Mutating a minibinder against proteasome assembly chaperone 3

The starting design is an 81-residue helical minibinder that lies against proteasome assembly chaperone 3 from Tremellomycetes, mainly by way of its second helix.

Target sequence: MSSLLADEHSTQRPREPEPRCPIDTFQLRRNIAGVDTELLVQTFDDRILVLITQNGKVGPLASLPPVVELQPPPSEETPTGLSALPPPPSSIHLTPLLGSPVDTALHDLYVSQIATLIWWSLQLSHATRRNVIVGLTLAKRKVEAVDEAERERFGGIANMVAAWPGPK

Starting binder: SEEEEEIKEFQKRLFKALKEMEGMSPKGRMKLLVEMHFEFELRFKNSKNPRAKKLRKLFEELMKGNKEEAEKIVEELEEAQ

Predicted starting complex, target first:
């Protein structure tokens, strides 16, 4: 979208009108317990794309992250009209779109909780709930890792997702 | 049992967190609730212990925003102490 600033530049740059708005994108990088972690959230009218990667590439081969789509729980169109907050993970429908996770149970728990944070952030912003597409690549975990280390990793990732201000 | 004591210890931490949430922003509450829920699922998802089953139901109602039903479950858990 052209603005008065373009006119103030006094550049004689004739330019075709911008017919679309910029893509709503949020990016964040954090180091979580020594692991570089990246978050990307892109907002579309009908879905939210969330990509989370840890230590993205380790060598010459890039691997695609597992990607799942999560539909929000059915919003009852009853006379009460109240939208429920996202349901417990056991009732979330996961549709695999790409790849297969190494630890399906842990992966499903992560993506369900991430989607919950996204849906609540949408609700807090008075924005329409929509499907969430989550691509998640976690760093390799030592087999003997204790629950506390896993909770710390999730807490860090949850903090990153919670930093998303919602749709612009 | 050891599992029962672990579940009771988790319950005490959860109830303390629920009190702390009363002073938090909505975003702070949602994050803390999701973190506690993640821990519960990681540690007790497959537990058949009746206390764990009630805690699971408590999370279901908290996540839905059903304050009245959640308060009933809290009262039941406190009486079972």

Along that helix, the binder's M30, V34 and F38 meet a largely hydrophobic surface that includes the target's L109, Y110, L117, W120 and F154. Further along, binder E39 and L42 reach the charged target residues D147, E150 and R151. From the third helix, binder M63 touches target W120.

All structures and changes in binding described here are computed predictions, unconfirmed by measurement. Each trial mutates the best design so far, called the incumbent, and is compared with it.

1. Binder E39 forms a salt bridge with target R151, while binder K64, on helix 3, grazes target A84. Do E39L and K64R do anything to predicted binding? Yes, they weaken it greatly. L39 still touches target R151 but cannot pair with its charge, and R64 meets target P88. Binder R43 gains a salt bridge with target D147, while binder V34 and M63 leave target W120. Losing the original charge pair is a plausible cause, though neither mutation is tested alone.

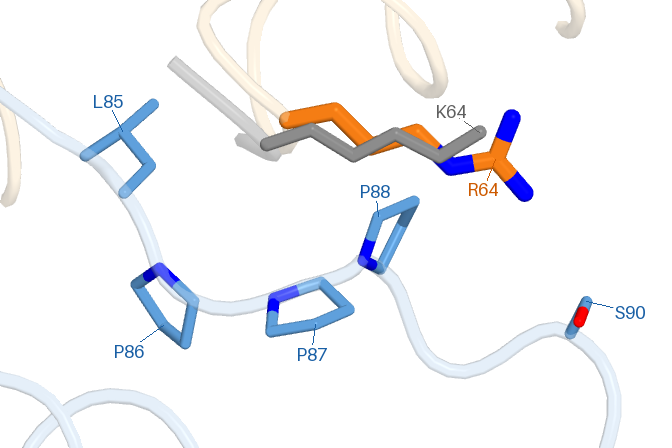
K64R near target P86, P87 and P88, with the old side chain gray, the new one orange and the target's residues blue. These views use one predicted model apiece and draw its polar contacts as dashes; the text goes by what most predictions agree on, which may be fewer bonds.

2. Binder K27, early in helix 2, hydrogen bonds to the backbone of target A162 and W164. What would you expect from K27F together with K64L, which replaces the lysine beside target A84? They probably weaken binding severely. The variant cannot be placed reliably on the target. Phenylalanine cannot donate lysine's side-chain hydrogen bonds, which may matter, but K64L could also contribute.

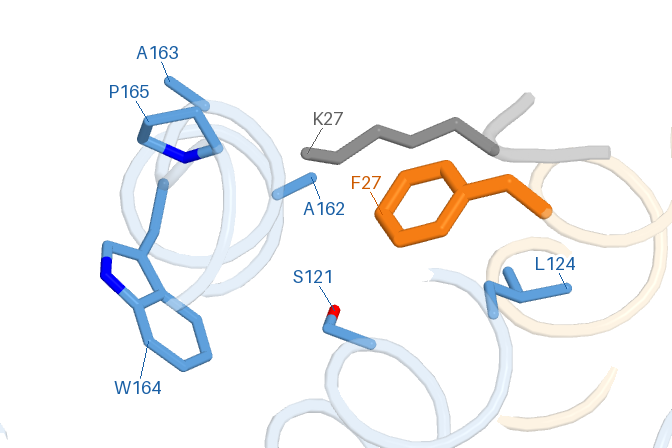
K27F with target L124, A162 and W164.

3. Binder V34, midway along helix 2, touches target Q113, L117, W120 and F154, whereas V74, on helix 4, makes no lasting target contact. What is the predicted binding outcome of V34S with V74I? An improvement, and this variant becomes the incumbent. S34 keeps target L117 and makes a backbone hydrogen bond with target Q113, against which binder H37 now also rests. I74 stays out of the interface. A smaller residue may let the helix settle better around target Q113, although an indirect benefit from I74 is possible.

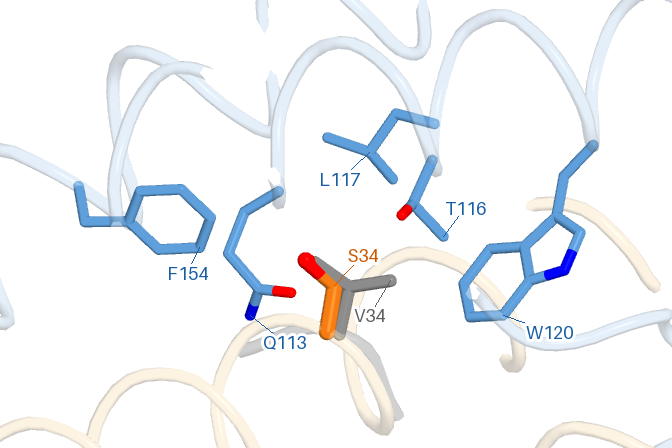
V34S among target Q113, L117, W120 and F154.

4. Binder M30 nestles among target L85, L117, W120 and A162, and binder K64 now lies against target P87. Do M30P and K64A make the binder bind better? No, it is predicted to bind far worse. P30 retains only target W120, and A64 just brushes target P88. Binder L33 loses target W120, and binder H37 fits less closely against target Q113. Proline lacks both methionine's reach and the backbone NH a helix needs, so it is the likelier culprit.

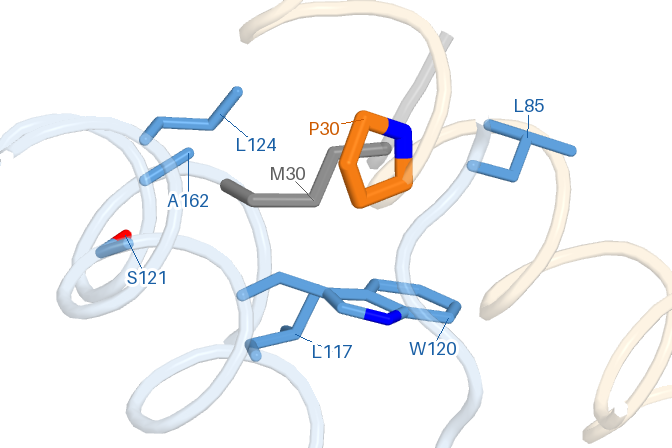
M30P with target L85, L117, W120 and A162.

5. Binder F38 sits among target L109, Y110, E150 and F154, and L42, a turn later, touches target D147 and E150. Do F38L and L42M leave binding intact? No, they are expected to impair it badly. No dependable binding arrangement emerges. Both positions stay hydrophobic, which suggests that shape matters too: leucine may not fill the space of a flat aromatic ring.

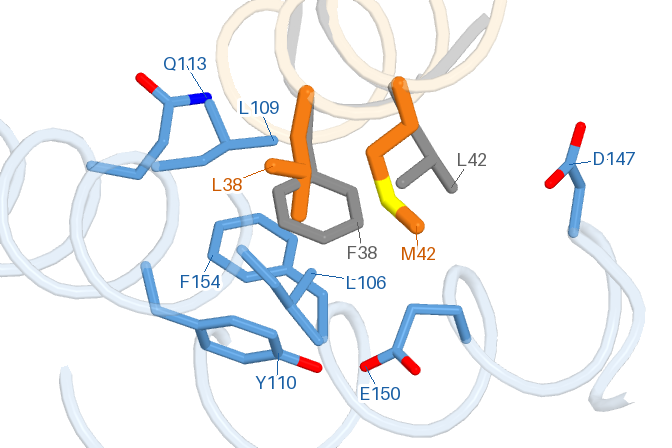
F38L and L42M, with the variant laid onto the earlier design's pose, near target L109, Y110, D147, E150 and F154.

6. F38W enlarges the ring beside target Y110 and F154, and E39Y replaces the salt-bridge partner of target R151. Is this variant a stronger binder than the incumbent? No, it is predicted to be much weaker. Its position on the target is uncertain. Tryptophan may be too bulky here, and tyrosine lacks the negative charge, so either could be responsible.

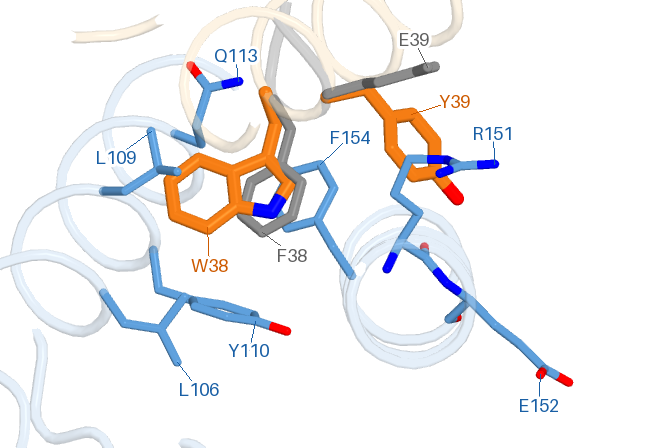
F38W and E39Y, with the variant laid onto the earlier design's pose, near target Y110, R151 and F154.

7. Binder M30 contacts the hydrophobic patch around target L117 and W120, S34 sits by target Q113 and L117, and A80, on helix 4, has no persistent contact. Do M30Q, S34N and A80S affect predicted binding? Yes, they weaken it sharply. The model finds no convincing placement. Polar amides may be hard to bury against this patch, and asparagine may crowd the space that serine fits.

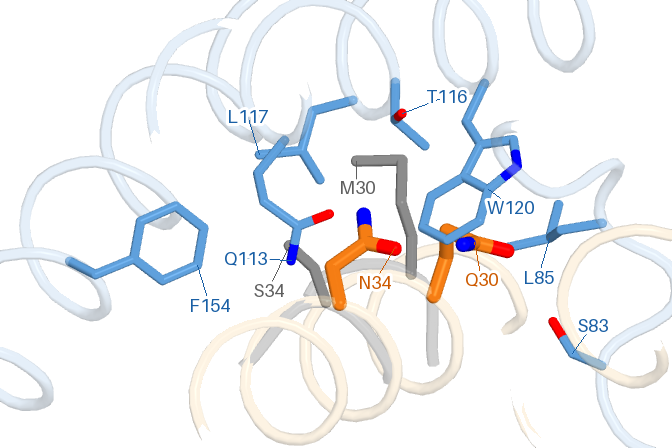
M30Q and S34N, with the variant laid onto the earlier design's pose, near target Q113, L117 and W120.

8. F38L again removes the ring next to target L109, Y110 and F154, this time with K67L, which changes a helix 4 lysine touching target G81. What would you expect of binding strength? Probably a large loss. The complex again cannot be modelled with confidence. F38L has now fared badly with different partners, strengthening the inference that the phenylalanine matters.

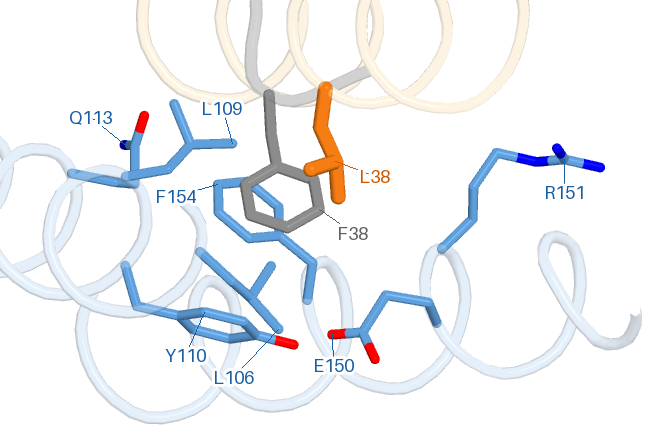
F38L with target L109, Y110, E150 and F154.

9. Binder M63 touches target P87, P88 and W120, the loop residue N66 has no regular contact, and K67 meets target G81. What is the predicted outcome of M63F, N66Y and K67L? A large reduction in binding. The binder shifts, putting F63 on target L97, Y66 on target L49, and L67 on target V58, L61 and L98. Binder M30 loses target L117 and A162, and binder K31 loses its hydrogen bond to target N159. The added hydrophobic surface may favor a competing placement at the expense of the original contacts.

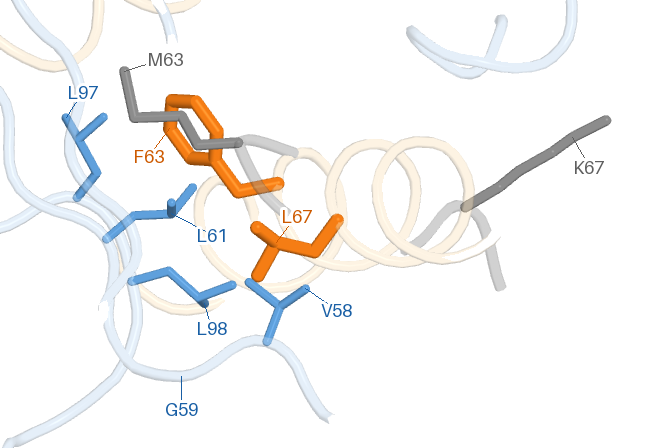
M63F and K67L, with the old binder laid onto the new pose, near target V58, L61, L97 and L98.

10. On helix 2, binder G28 makes no steady contact, while H37 both touches and hydrogen bonds to target Q113. Do G28A and H37W improve binding? No, predicted binding goes down. A28 makes no steady contact either, and W37 leans on target Q113 without the hydrogen bond. The larger ring apparently fails to make up for that polar interaction.

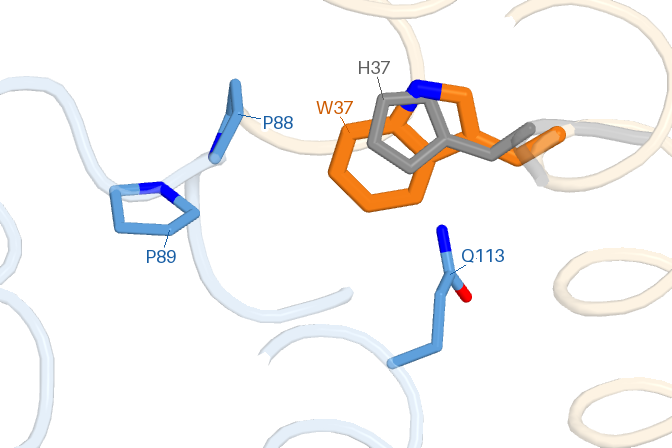
H37W with target P88, P89 and Q113.

11. Binder E39 pairs with target R151, and binder E41 lies against target L109. Does binding survive E39K and E41F intact? No, the prediction is severe impairment. No reliable complex is obtained. Lysine would put a positive charge beside target R151, already near binder R13 and R43, so repulsion is a reasonable explanation.

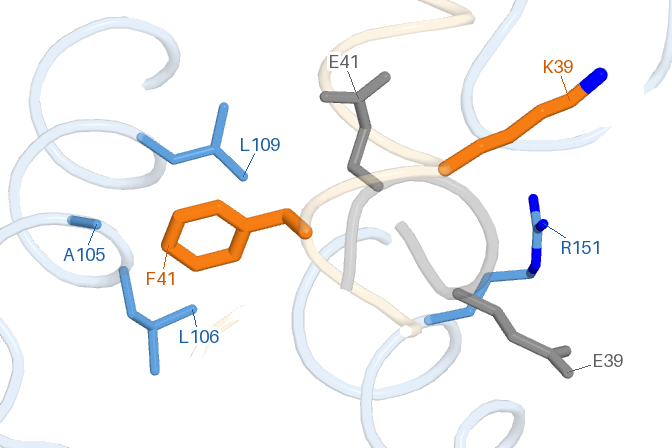
E41F and E39K with target L106, L109 and R151.

12. E41F, beside target L109, now comes with M63G, which removes the side chain touching target P87, P88 and W120. Is this variant stronger than the incumbent? No, it is modelled as weaker. F41 keeps target L109, but G63 only skims target P86, P87 and P89. Binder H37, F59 and L62 pick up target P87, apparently without compensating for the methionine. Since a complex still forms with F41, E39K looks the likelier cause of the previous trial's larger loss.

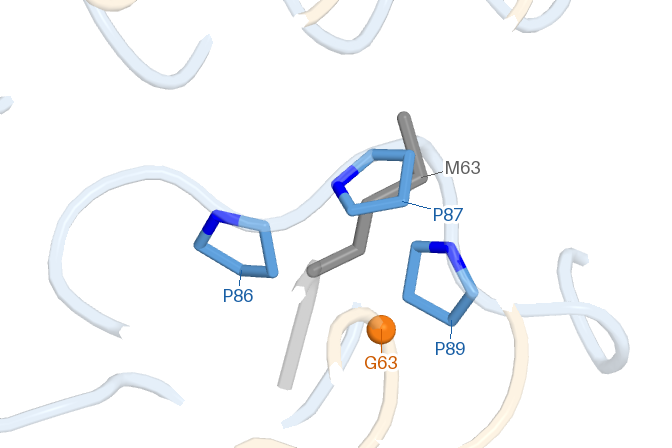
M63G, with the old binder laid onto the new pose, near target P86, P87 and P89.

13. Binder E41 touches target L109, L42 touches target D147 and E150, and K64 touches target P87. Do E41R, L42I and K64R change predicted binding? Yes, they weaken it greatly. R41 keeps target L109, reaches target P89 and hydrogen bonds to target S112 and Q113. I42 trades target D147 for L109, and R64 stays on target P87. Binder F38 gains contact with target Q113 as binder H37 loosens against it. These contacts do not explain so large a loss.

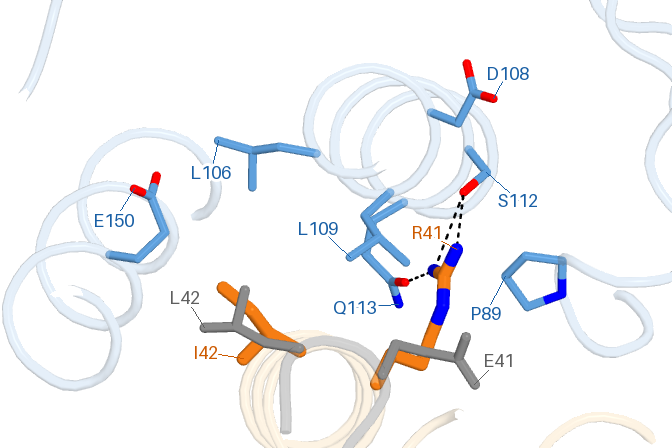
L42I and E41R with target P89, L109, S112, Q113 and E150.

14. Binder K31, on helix 2, hydrogen bonds to target N159, K64 rests on target P87, and N66 has no lasting contact. What would you expect from K31T, K64W and N66E? They probably strengthen binding, and the variant becomes the incumbent. T31 gives up the hydrogen bond but touches target A158 and N159. W64 lies against target P73, P89 and T116, while E66 remains free. Binder K27 gains target L124, and binder M63 gains a backbone hydrogen bond with target W120. Tryptophan's broad ring suits proline surfaces and may cover them as arginine, leucine and alanine could not, though the credit belongs to the mutations as a set.

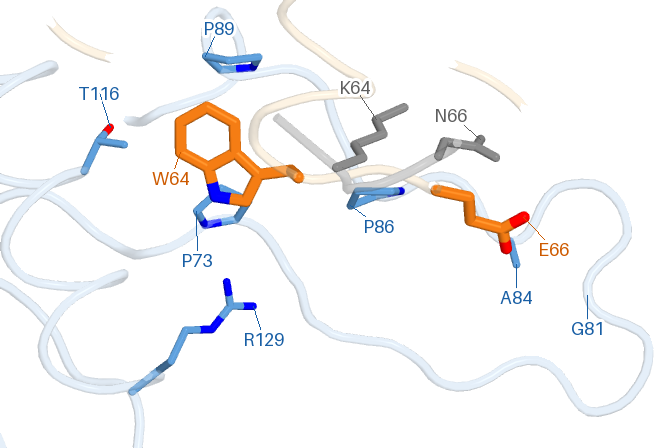
K64W and N66E with target P73, P89 and T116.

15. Binder E41 touches target L109, L42 touches target L109, D147 and E150, and R56, on helix 3, has no steady contact. What is the predicted binding outcome of E41K, L42I and R56E? A reduction. K41 keeps target L109, I42 exchanges it for target R151, and E56 stays clear. Binder E35 gains a hydrogen bond to target N159 and binder F38 reaches target L106, but binder M30 loses target A162 and binder M63 loses its hydrogen bond with target W120. Isoleucine's branching or the charge reversals may disturb the fit.

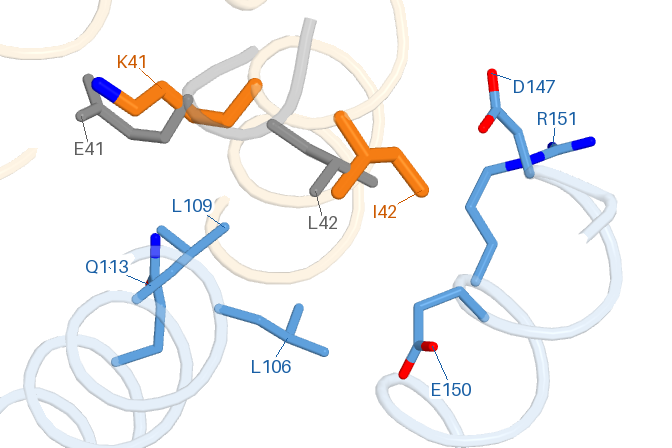
L42I and E41K with target L109, D147, E150 and R151.

The best design overall comes from trial 14 and carries K31T, V34S, K64W, N66E and V74I. It is predicted to bind better than the starting design, with a confidently modelled interface.

Final binder: SEEEEEIKEFQKRLFKALKEMEGMSPKGRMTLLSEMHFEFELRFKNSKNPRAKKLRKLFEELMWGEKEEAEKIIEELEEAQ

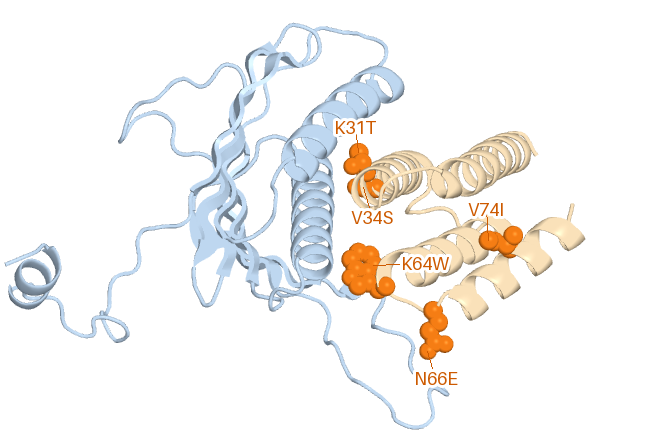
The final complex, with the target pale blue, the binder pale orange and side chains that differ from the start as orange spheres.

For this target, the predictions favor an interface carried by helix 2, with methionine at binder position 30 against target L117 and W120, and phenylalanine at 38 among target L109, Y110 and F154. They favor a small serine at 34 and a hydrogen-bonding histidine at 37 beside target Q113, and leucine at 42. Lysine at 27 suits the target backbone at A162 and W164, glutamate at 39 complements target R151, and threonine fits at 31. On helix 3, they favor methionine at 63 against target W120 and tryptophan at 64 against target P73 and P89.

Because mutations always came in groups, these preferences are inferences. The predictions argue against proline or a polar amide at binder position 30, resizing F38, removing the negative charge at 39, replacing E41 and L42 with a basic residue and isoleucine, and adding hydrophobic residues at 63, 66 and 67 together.